The target is a DUF3791 domain-containing protein from Bacillota, and the sequence used here may be just one domain of it. The site is a largely helical surface where nonpolar patches lie among charged side chains.

Target sequence: MSEQEELTFMQTRLIRLASEEWHMPVERVVELFRKADVFDYIETGYGIFHCEGDEAVLEDIAEFLERKGISVNA

The starting design is a 91-residue minibinder: MSSKEEIKELIAKLIGKLLSFKGRKKLKESELEEIKKEIDVIAHKVYQRNGLKEALKFIRIFQEAGKDRDFKKIYKELEKELEKLEKEEEQ

The binder's second helix lies along the target's Glu5, Thr8, Phe9, Thr12 and Arg16, while its third reaches across to Val26, Glu27, Val30 and Phe39. Every structure and every effect on binding described here is computed by a predictive model, not measured. Each mutant is built on the best design so far, called the baseline, and compared with it. All swaps are in the binder.

## Methionine at 44

The binder's His44, in the second helix, rests against the target's Phe9 and Thr12. Would you expect p.His44Met to loosen the binder's hold?

No, the predicted hold is about the same, and the baseline stays. Met44 keeps Phe9 and trades Thr12 for Thr8, while the binder's Asp40 also comes to touch Phe9. The flexible chain seems to replace one modest fit with another.

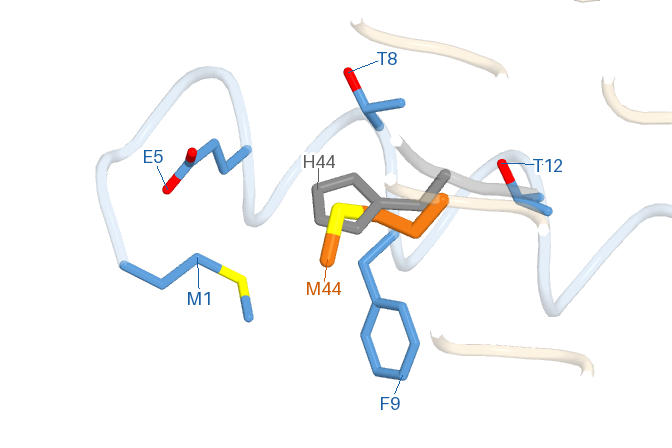
The p.His44Met swap near the target's Thr8, Phe9 and Thr12, with the old side chain gray, the new one orange and target residues blue. The close-ups each come from a single predicted structure, whose polar contacts are dashed; the text goes by what most predictions agree on, which may be fewer bonds.

## Methionine at 60

In the third helix, Arg60 lies against the target's Val26 and Glu27 and forms a salt bridge with the latter. How would you rate p.Arg60Met as a change to binding?

Harmful, most likely. The model cannot place this mutant on the target with confidence, and it is dropped. Methionine offers length but little polarity, which may be a poor match for the acidic Glu27.

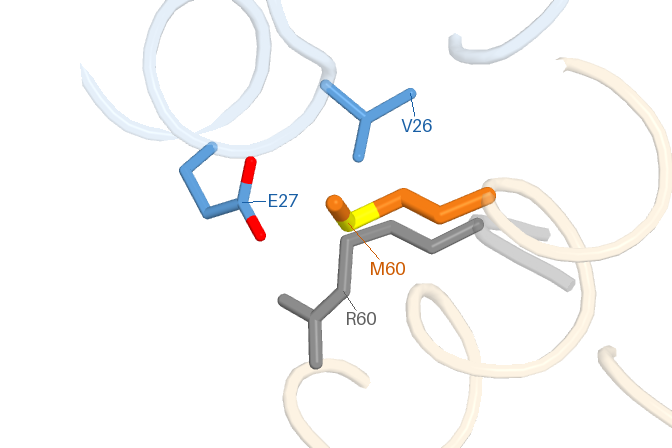
The p.Arg60Met swap, laid onto the baseline's pose, beside the target's Val26 and Glu27.

## Valine at 60

Is the interaction likely to be reinforced by p.Arg60Val, which puts a short, branched side chain in place of the arginine touching the target's Val26 and Glu27?

No, it is predicted to be undermined, again with no dependable pose, so Arg60 stays. Long and short nonpolar replacements both fare worse, suggesting that this spot prefers something polar.

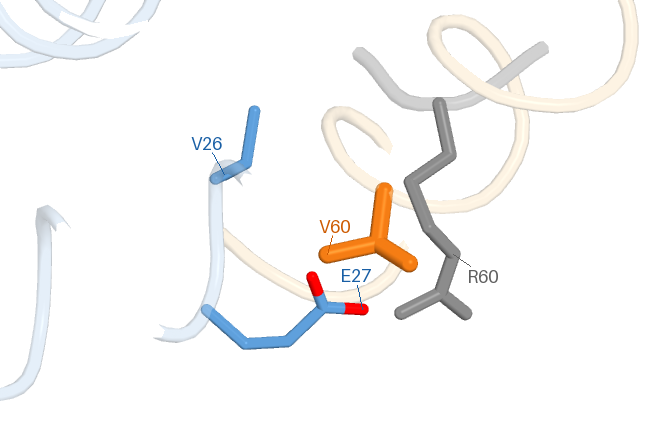
The p.Arg60Val swap next to the target's Val26 and Glu27.

## Positions 41 and 47

In the second helix, Val41 contacts the target's Phe9, while Tyr47 leans on Thr8 and hydrogen-bonds to Gln11. Would you expect p.Val41Ala with p.Tyr47Phe to loosen the hold?

Yes, the modelled hold loosens, the docking becomes uncertain, and neither swap is kept. Alanine offers Phe9 less surface, and phenylalanine lacks the hydroxyl for hydrogen bonding. Either could matter, and this mutant cannot separate them.

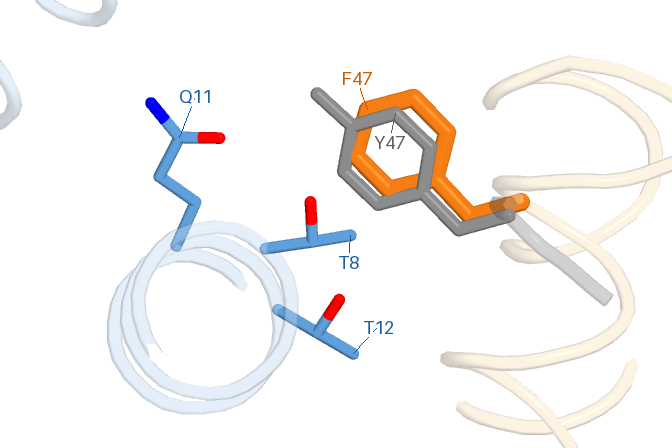
The p.Tyr47Phe swap near the target's Thr8, Gln11 and Thr12.

## Positions 50 and 53

Neither Asn50, in the second helix, nor Lys53, in the third, has a lasting contact with the target. How would you rate p.Asn50Tyr together with p.Lys53Asp?

Beneficial, by prediction, and both swaps enter the baseline. Tyr50 still makes no regular contact, but Asp53 forms a salt bridge with the target's Arg34. Turning a positive charge negative near an arginine is a plausible explanation, though the tyrosine may contribute indirectly.

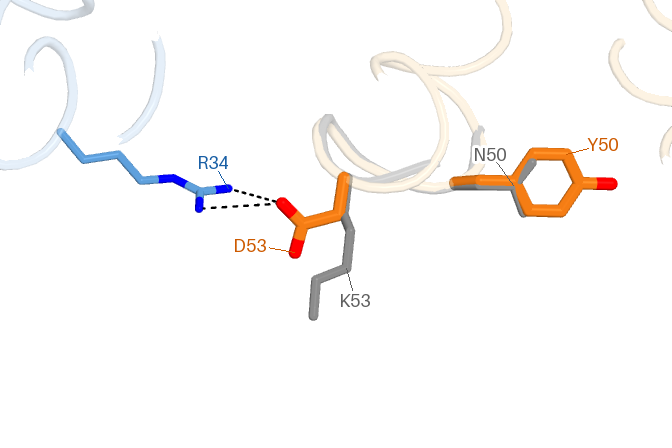
The p.Lys53Asp and p.Asn50Tyr swaps, shown with the target's Arg34.

## Phenylalanine at 44

The baseline still has His44 against the target's Phe9 and Thr12. Is the interaction likely to be reinforced by p.His44Phe?

Yes, the model expects reinforcement, and Phe44 is carried forward. Its ring meets the target's Met1, Glu5, Thr8 and Phe9. Elsewhere, the binder's Ile59 gains contact with Val26, and its Gln48 stops packing against Glu5 and Thr8. A broad, nonpolar ring probably covers this patch better than the smaller, more polar histidine.

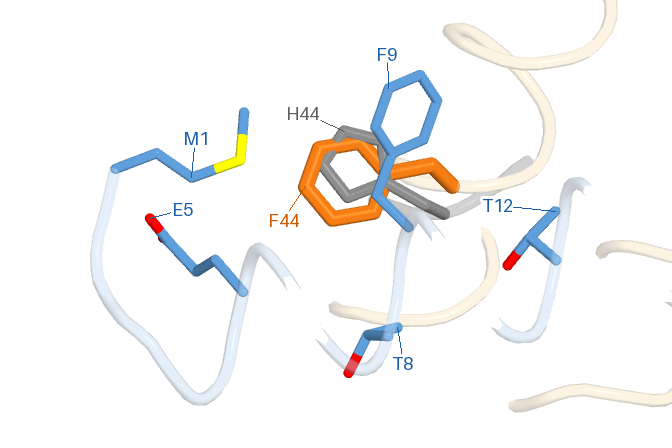
The p.His44Phe swap among the target's Met1, Glu5, Thr8, Phe9 and Thr12.

## Lysine at 48

One helical turn along, Gln48 now hydrogen-bonds to the target's Glu5. Would you expect p.Gln48Lys to loosen the hold?

No, it is predicted to tighten it, and Lys48 joins the baseline. The lysine lies against Glu5 and forms a salt bridge with it, while the binder's Gln63 picks up Val26. The benefit may owe as much to packing by lysine's hydrocarbon stem as to its charged tip.

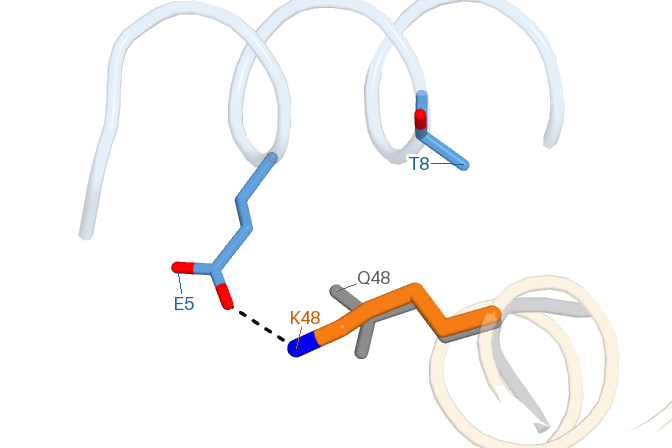
The p.Gln48Lys swap beside the target's Glu5 and Thr8.

## Another look at 44

The binder's Phe44 covers the target's Met1, Glu5, Thr8 and Phe9. How would you rate p.Phe44Met?

Harmful, according to the model, so Phe44 remains. Met44 keeps the other contacts but loses Glu5. The third helix's contacts shift too: Leu56 gains the target's Glu27 and Arg60 gains Val26, while Ile59 loses Thr12 and Gln63 loses Val26. Methionine only matched histidine earlier, so the flat aromatic ring seems to offer something beyond nonpolar character.

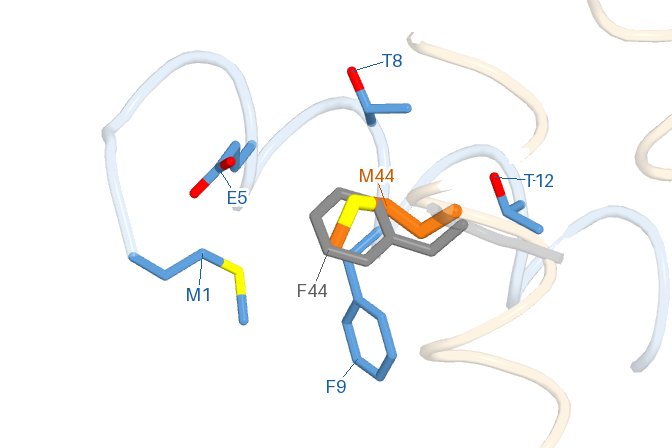
The p.Phe44Met swap with the target's Met1, Glu5, Thr8 and Phe9.

## Positions 40 and 52

Asp40, in the second helix, rests on the target's Arg16 and forms a salt bridge with it. Leu52, in the third, nestles against Val30 and Phe39. Is the interaction likely to be reinforced by p.Asp40Glu with p.Leu52Asp?

No, it is predicted to be badly undermined. No reliable pose emerges, and the pair is discarded. Pressing a charge against a nonpolar patch is usually costly, which makes Asp52 a natural suspect, but the longer Glu40 could also upset the pairing with Arg16.

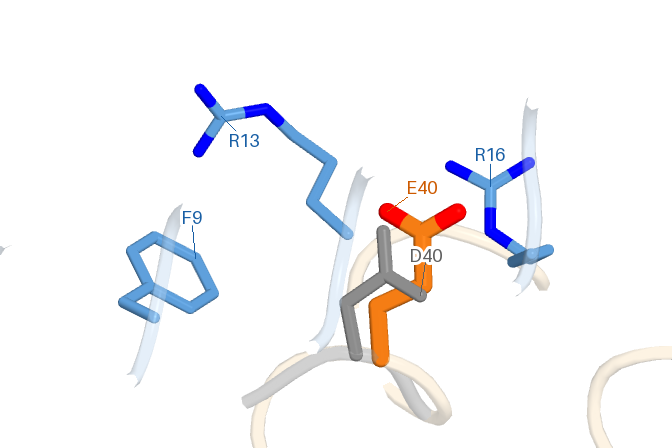
The p.Asp40Glu swap, overlaid on the baseline's pose, near the target's Phe9, Arg13 and Arg16.

## Positions 40 and 44

The binder's Asp40 pairs with the target's Arg16, and its Phe44 sits on the patch from Met1 to Phe9. Would you expect p.Asp40Tyr with p.Phe44Leu to loosen the hold?

Yes, the computed hold loosens greatly, leaving the binder's placement unclear and the baseline unchanged. Tyrosine brings bulk without a negative charge, and leucine gives up the aromatic ring. The damage could come from either or both.

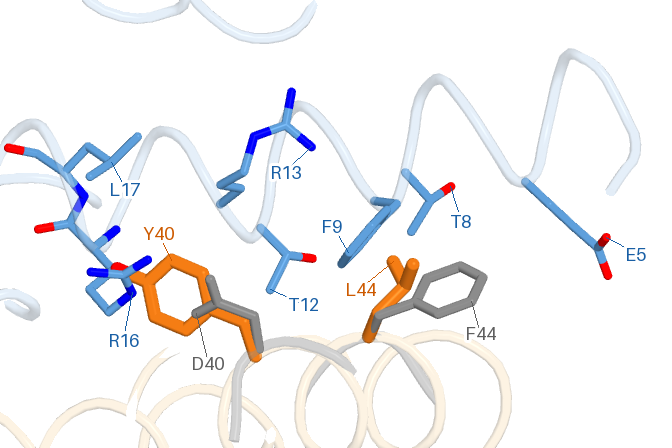
The p.Phe44Leu and p.Asp40Tyr swaps, laid onto the baseline's pose, with target residues including Thr8, Phe9, Arg13 and Arg16.

## Positions 40 and 48

The binder's Asp40 and Lys48 form salt bridges with the target's Arg16 and Glu5, respectively. How would you rate p.Asp40Asn with p.Lys48Asn?

Very harmful, most likely. The model finds no convincing arrangement, and both swaps are left behind. Asparagine is neutral, so it can form neither bridge, and it is shorter than lysine. Each mutant that replaces Asp40 has fallen sharply, which points to that residue, although each also carries another swap.

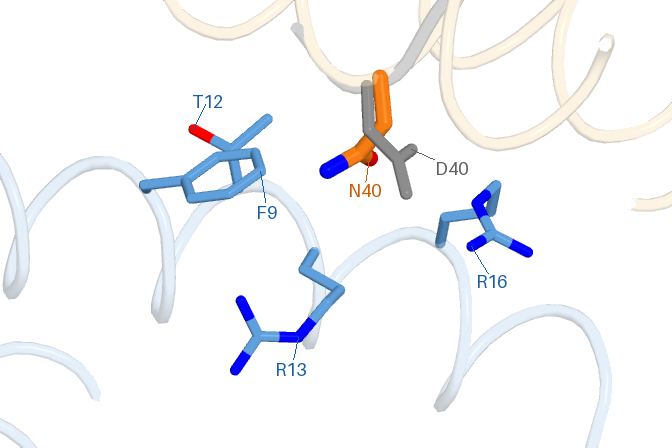
The p.Asp40Asn swap, set on the baseline's pose, near the target's Thr12, Arg13 and Arg16.

## Serine at 47

In this baseline, the binder's Tyr47 leans on the target's Thr8. Is the interaction likely to be reinforced by p.Tyr47Ser?

No, it is expected to weaken, and the swap is not kept. Ser47 only grazes Thr8 and Thr12, and the third helix's contacts shift as they did with p.Phe44Met. Serine probably offers too little nonpolar surface to cover Thr8.

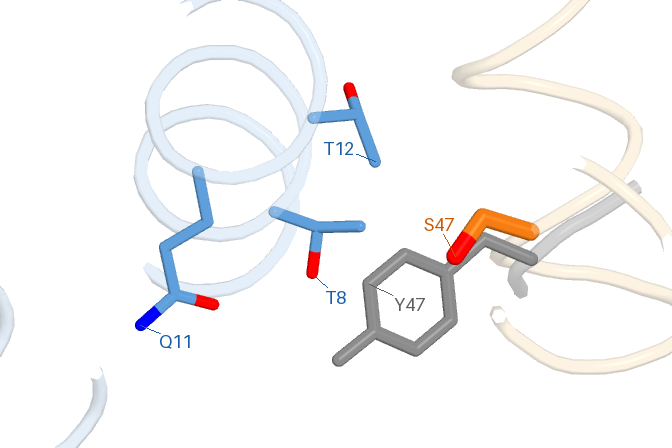
The p.Tyr47Ser swap facing the target's Thr8, Gln11 and Thr12.

## Positions 39 and 89

Ile39, in the second helix, and Glu89, in the fourth, make no consistent contact with the target. Would you expect p.Ile39Glu with p.Glu89Lys to loosen the hold?

No, the predicted hold tightens greatly, and both swaps pass into the baseline. Neither new residue settles against the target, but the binder's Asp40 now also packs against Arg13. The third helix shows the same shifts seen in weaker mutants, so those are unlikely to be the cause. Glu39 might help by adding negative charge on the helix facing the target's arginines, but the contacts do not explain so large a gain or show which swap is responsible.

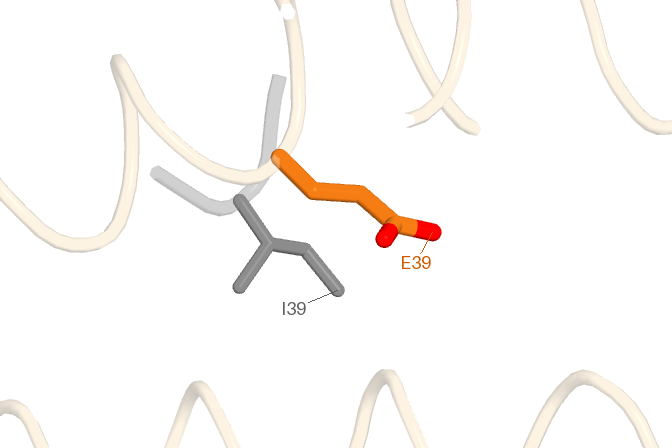
The p.Ile39Glu swap, with no target residue close enough to be drawn.

## Valine at 47

The binder's Tyr47 still rests on the target's Thr8. How would you rate p.Tyr47Val?

Beneficial, the model suggests, and Val47 is adopted. It keeps the contact with Thr8 and adds no new partner, so the reason is not obvious. Taken with the serine result on the previous baseline, this suggests that the position needs some nonpolar bulk but not a large ring.

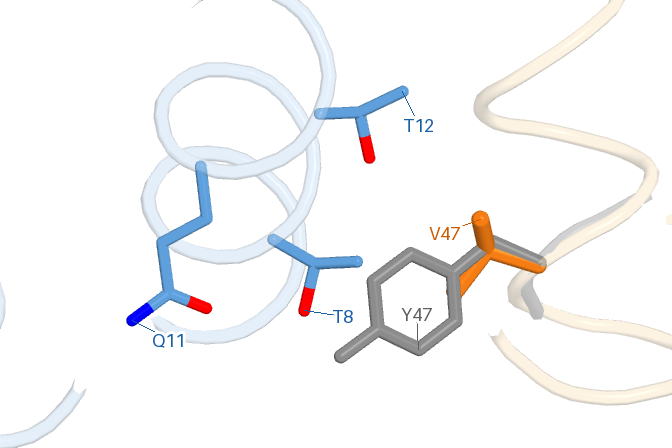
The p.Tyr47Val swap facing the target's Thr8, Gln11 and Thr12.

## Positions 8 and 60

The binder's Lys8, in the first helix, has no stable target contact, while Arg60 touches the target's Val26 and forms a salt bridge with Glu27. Is the interaction likely to be reinforced by p.Lys8Glu with p.Arg60His?

No, it is predicted to be left much as it is, and the baseline stands. Neither Glu8 nor His60 engages the target steadily, so the bridge to Glu27 appears dispensable here. Polar histidine may be tolerated where methionine and valine were not. Alternatively, the improved baseline or the accompanying swap may mask the loss.

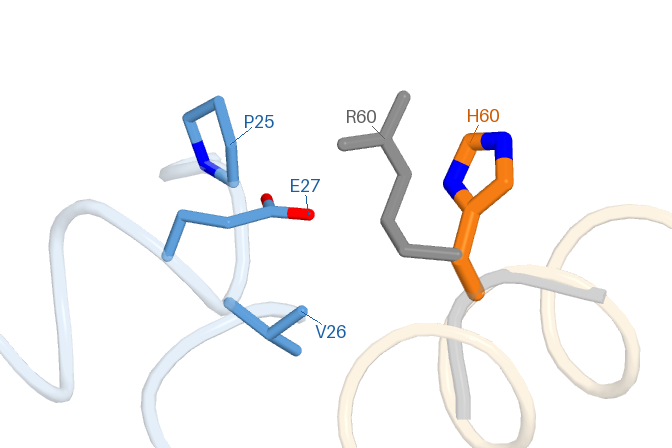
The p.Arg60His swap near the target's Pro25, Val26 and Glu27.

## Threonine at 28

Lys28 sits in a binder loop with no persistent target contact. Would you expect p.Lys28Thr to loosen the hold?

No, the modelled hold is essentially unchanged, and Lys28 is retained. Thr28 also stays clear of the target, so this exchange of polar residues probably lies too far away to matter.

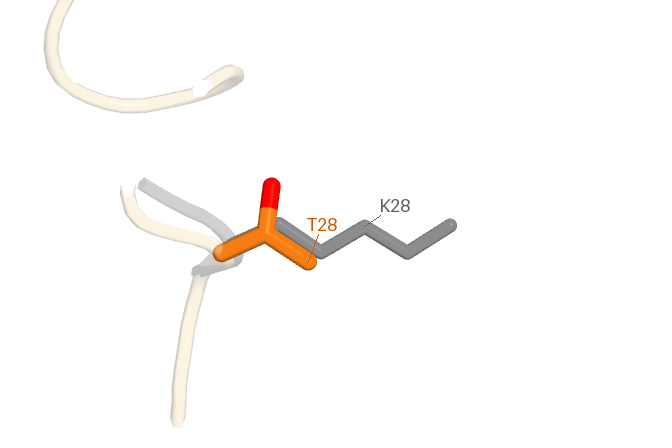
The p.Lys28Thr swap, with no target residue near enough to be drawn.

## Leucine at 48

The binder's Lys48 lies against the target's Glu5 and forms a salt bridge with it. How would you rate p.Lys48Leu?

Neutral, most likely, so the baseline keeps Lys48. Leu48 still presses on Glu5 but cannot pair with its charge. Since lysine improves on glutamine and leucine matches lysine, their shared packing may matter more than the salt bridge.

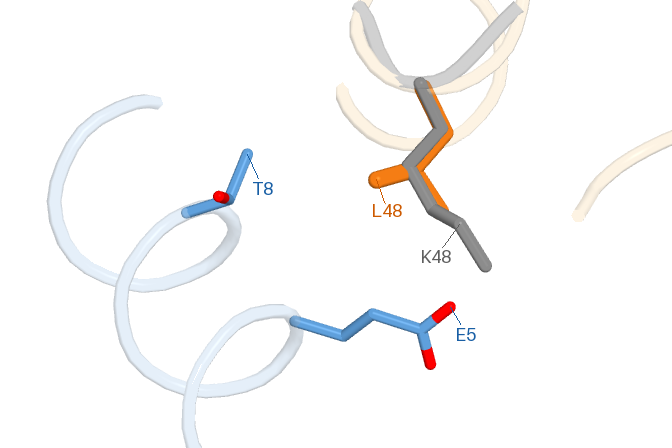
The p.Lys48Leu swap beside the target's Glu5 and Thr8.

## What the predictions favor

The best design overall carries p.Ile39Glu, p.His44Phe, p.Tyr47Val, p.Gln48Lys, p.Asn50Tyr, p.Lys53Asp and p.Glu89Lys. It is predicted to bind far better than the starting design, with a confidently modelled interface.

Final sequence: MSSKEEIKELIAKLIGKLLSFKGRKKLKESELEEIKKEEDVIAFKVVKRYGLDEALKFIRIFQEAGKDRDFKKIYKELEKELEKLEKEKEQ

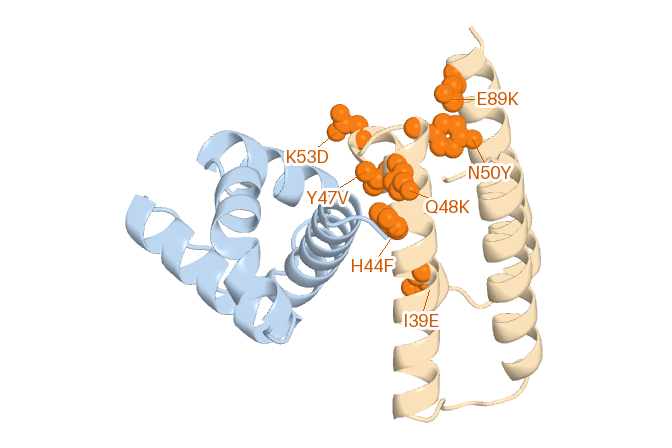
The whole final complex, with the target pale blue, the binder pale orange and the side chains that differ from the start as orange spheres.

On the binder's second helix, the predictions favor an aromatic ring at 44 over the target's Met1, Glu5, Thr8 and Phe9, with Val41 also meeting Phe9. They favor a compact nonpolar residue at 47 against Thr8, and a side chain at 48 that packs against Glu5, whether lysine or leucine. On the third helix, the binder's Leu52, Leu56 and Ile59 cover the nonpolar surface made by the target's Ile15, Val26, Val30 and Phe39, though none is tested alone.

The target's arginines appear to want acidic partners: the binder's Asp40 for Arg16 and Asp53 for Arg34. Glu39 and Lys89 are worth keeping as a pair despite making no steady contact. The evidence for all these charges comes from combined swaps.

The predictions argue against serine at binder position 47, giving up phenylalanine at 44, and nonpolar residues at 60, where arginine or histidine can serve. More tentatively, they warn against replacing Asp40 or putting a charge at 52.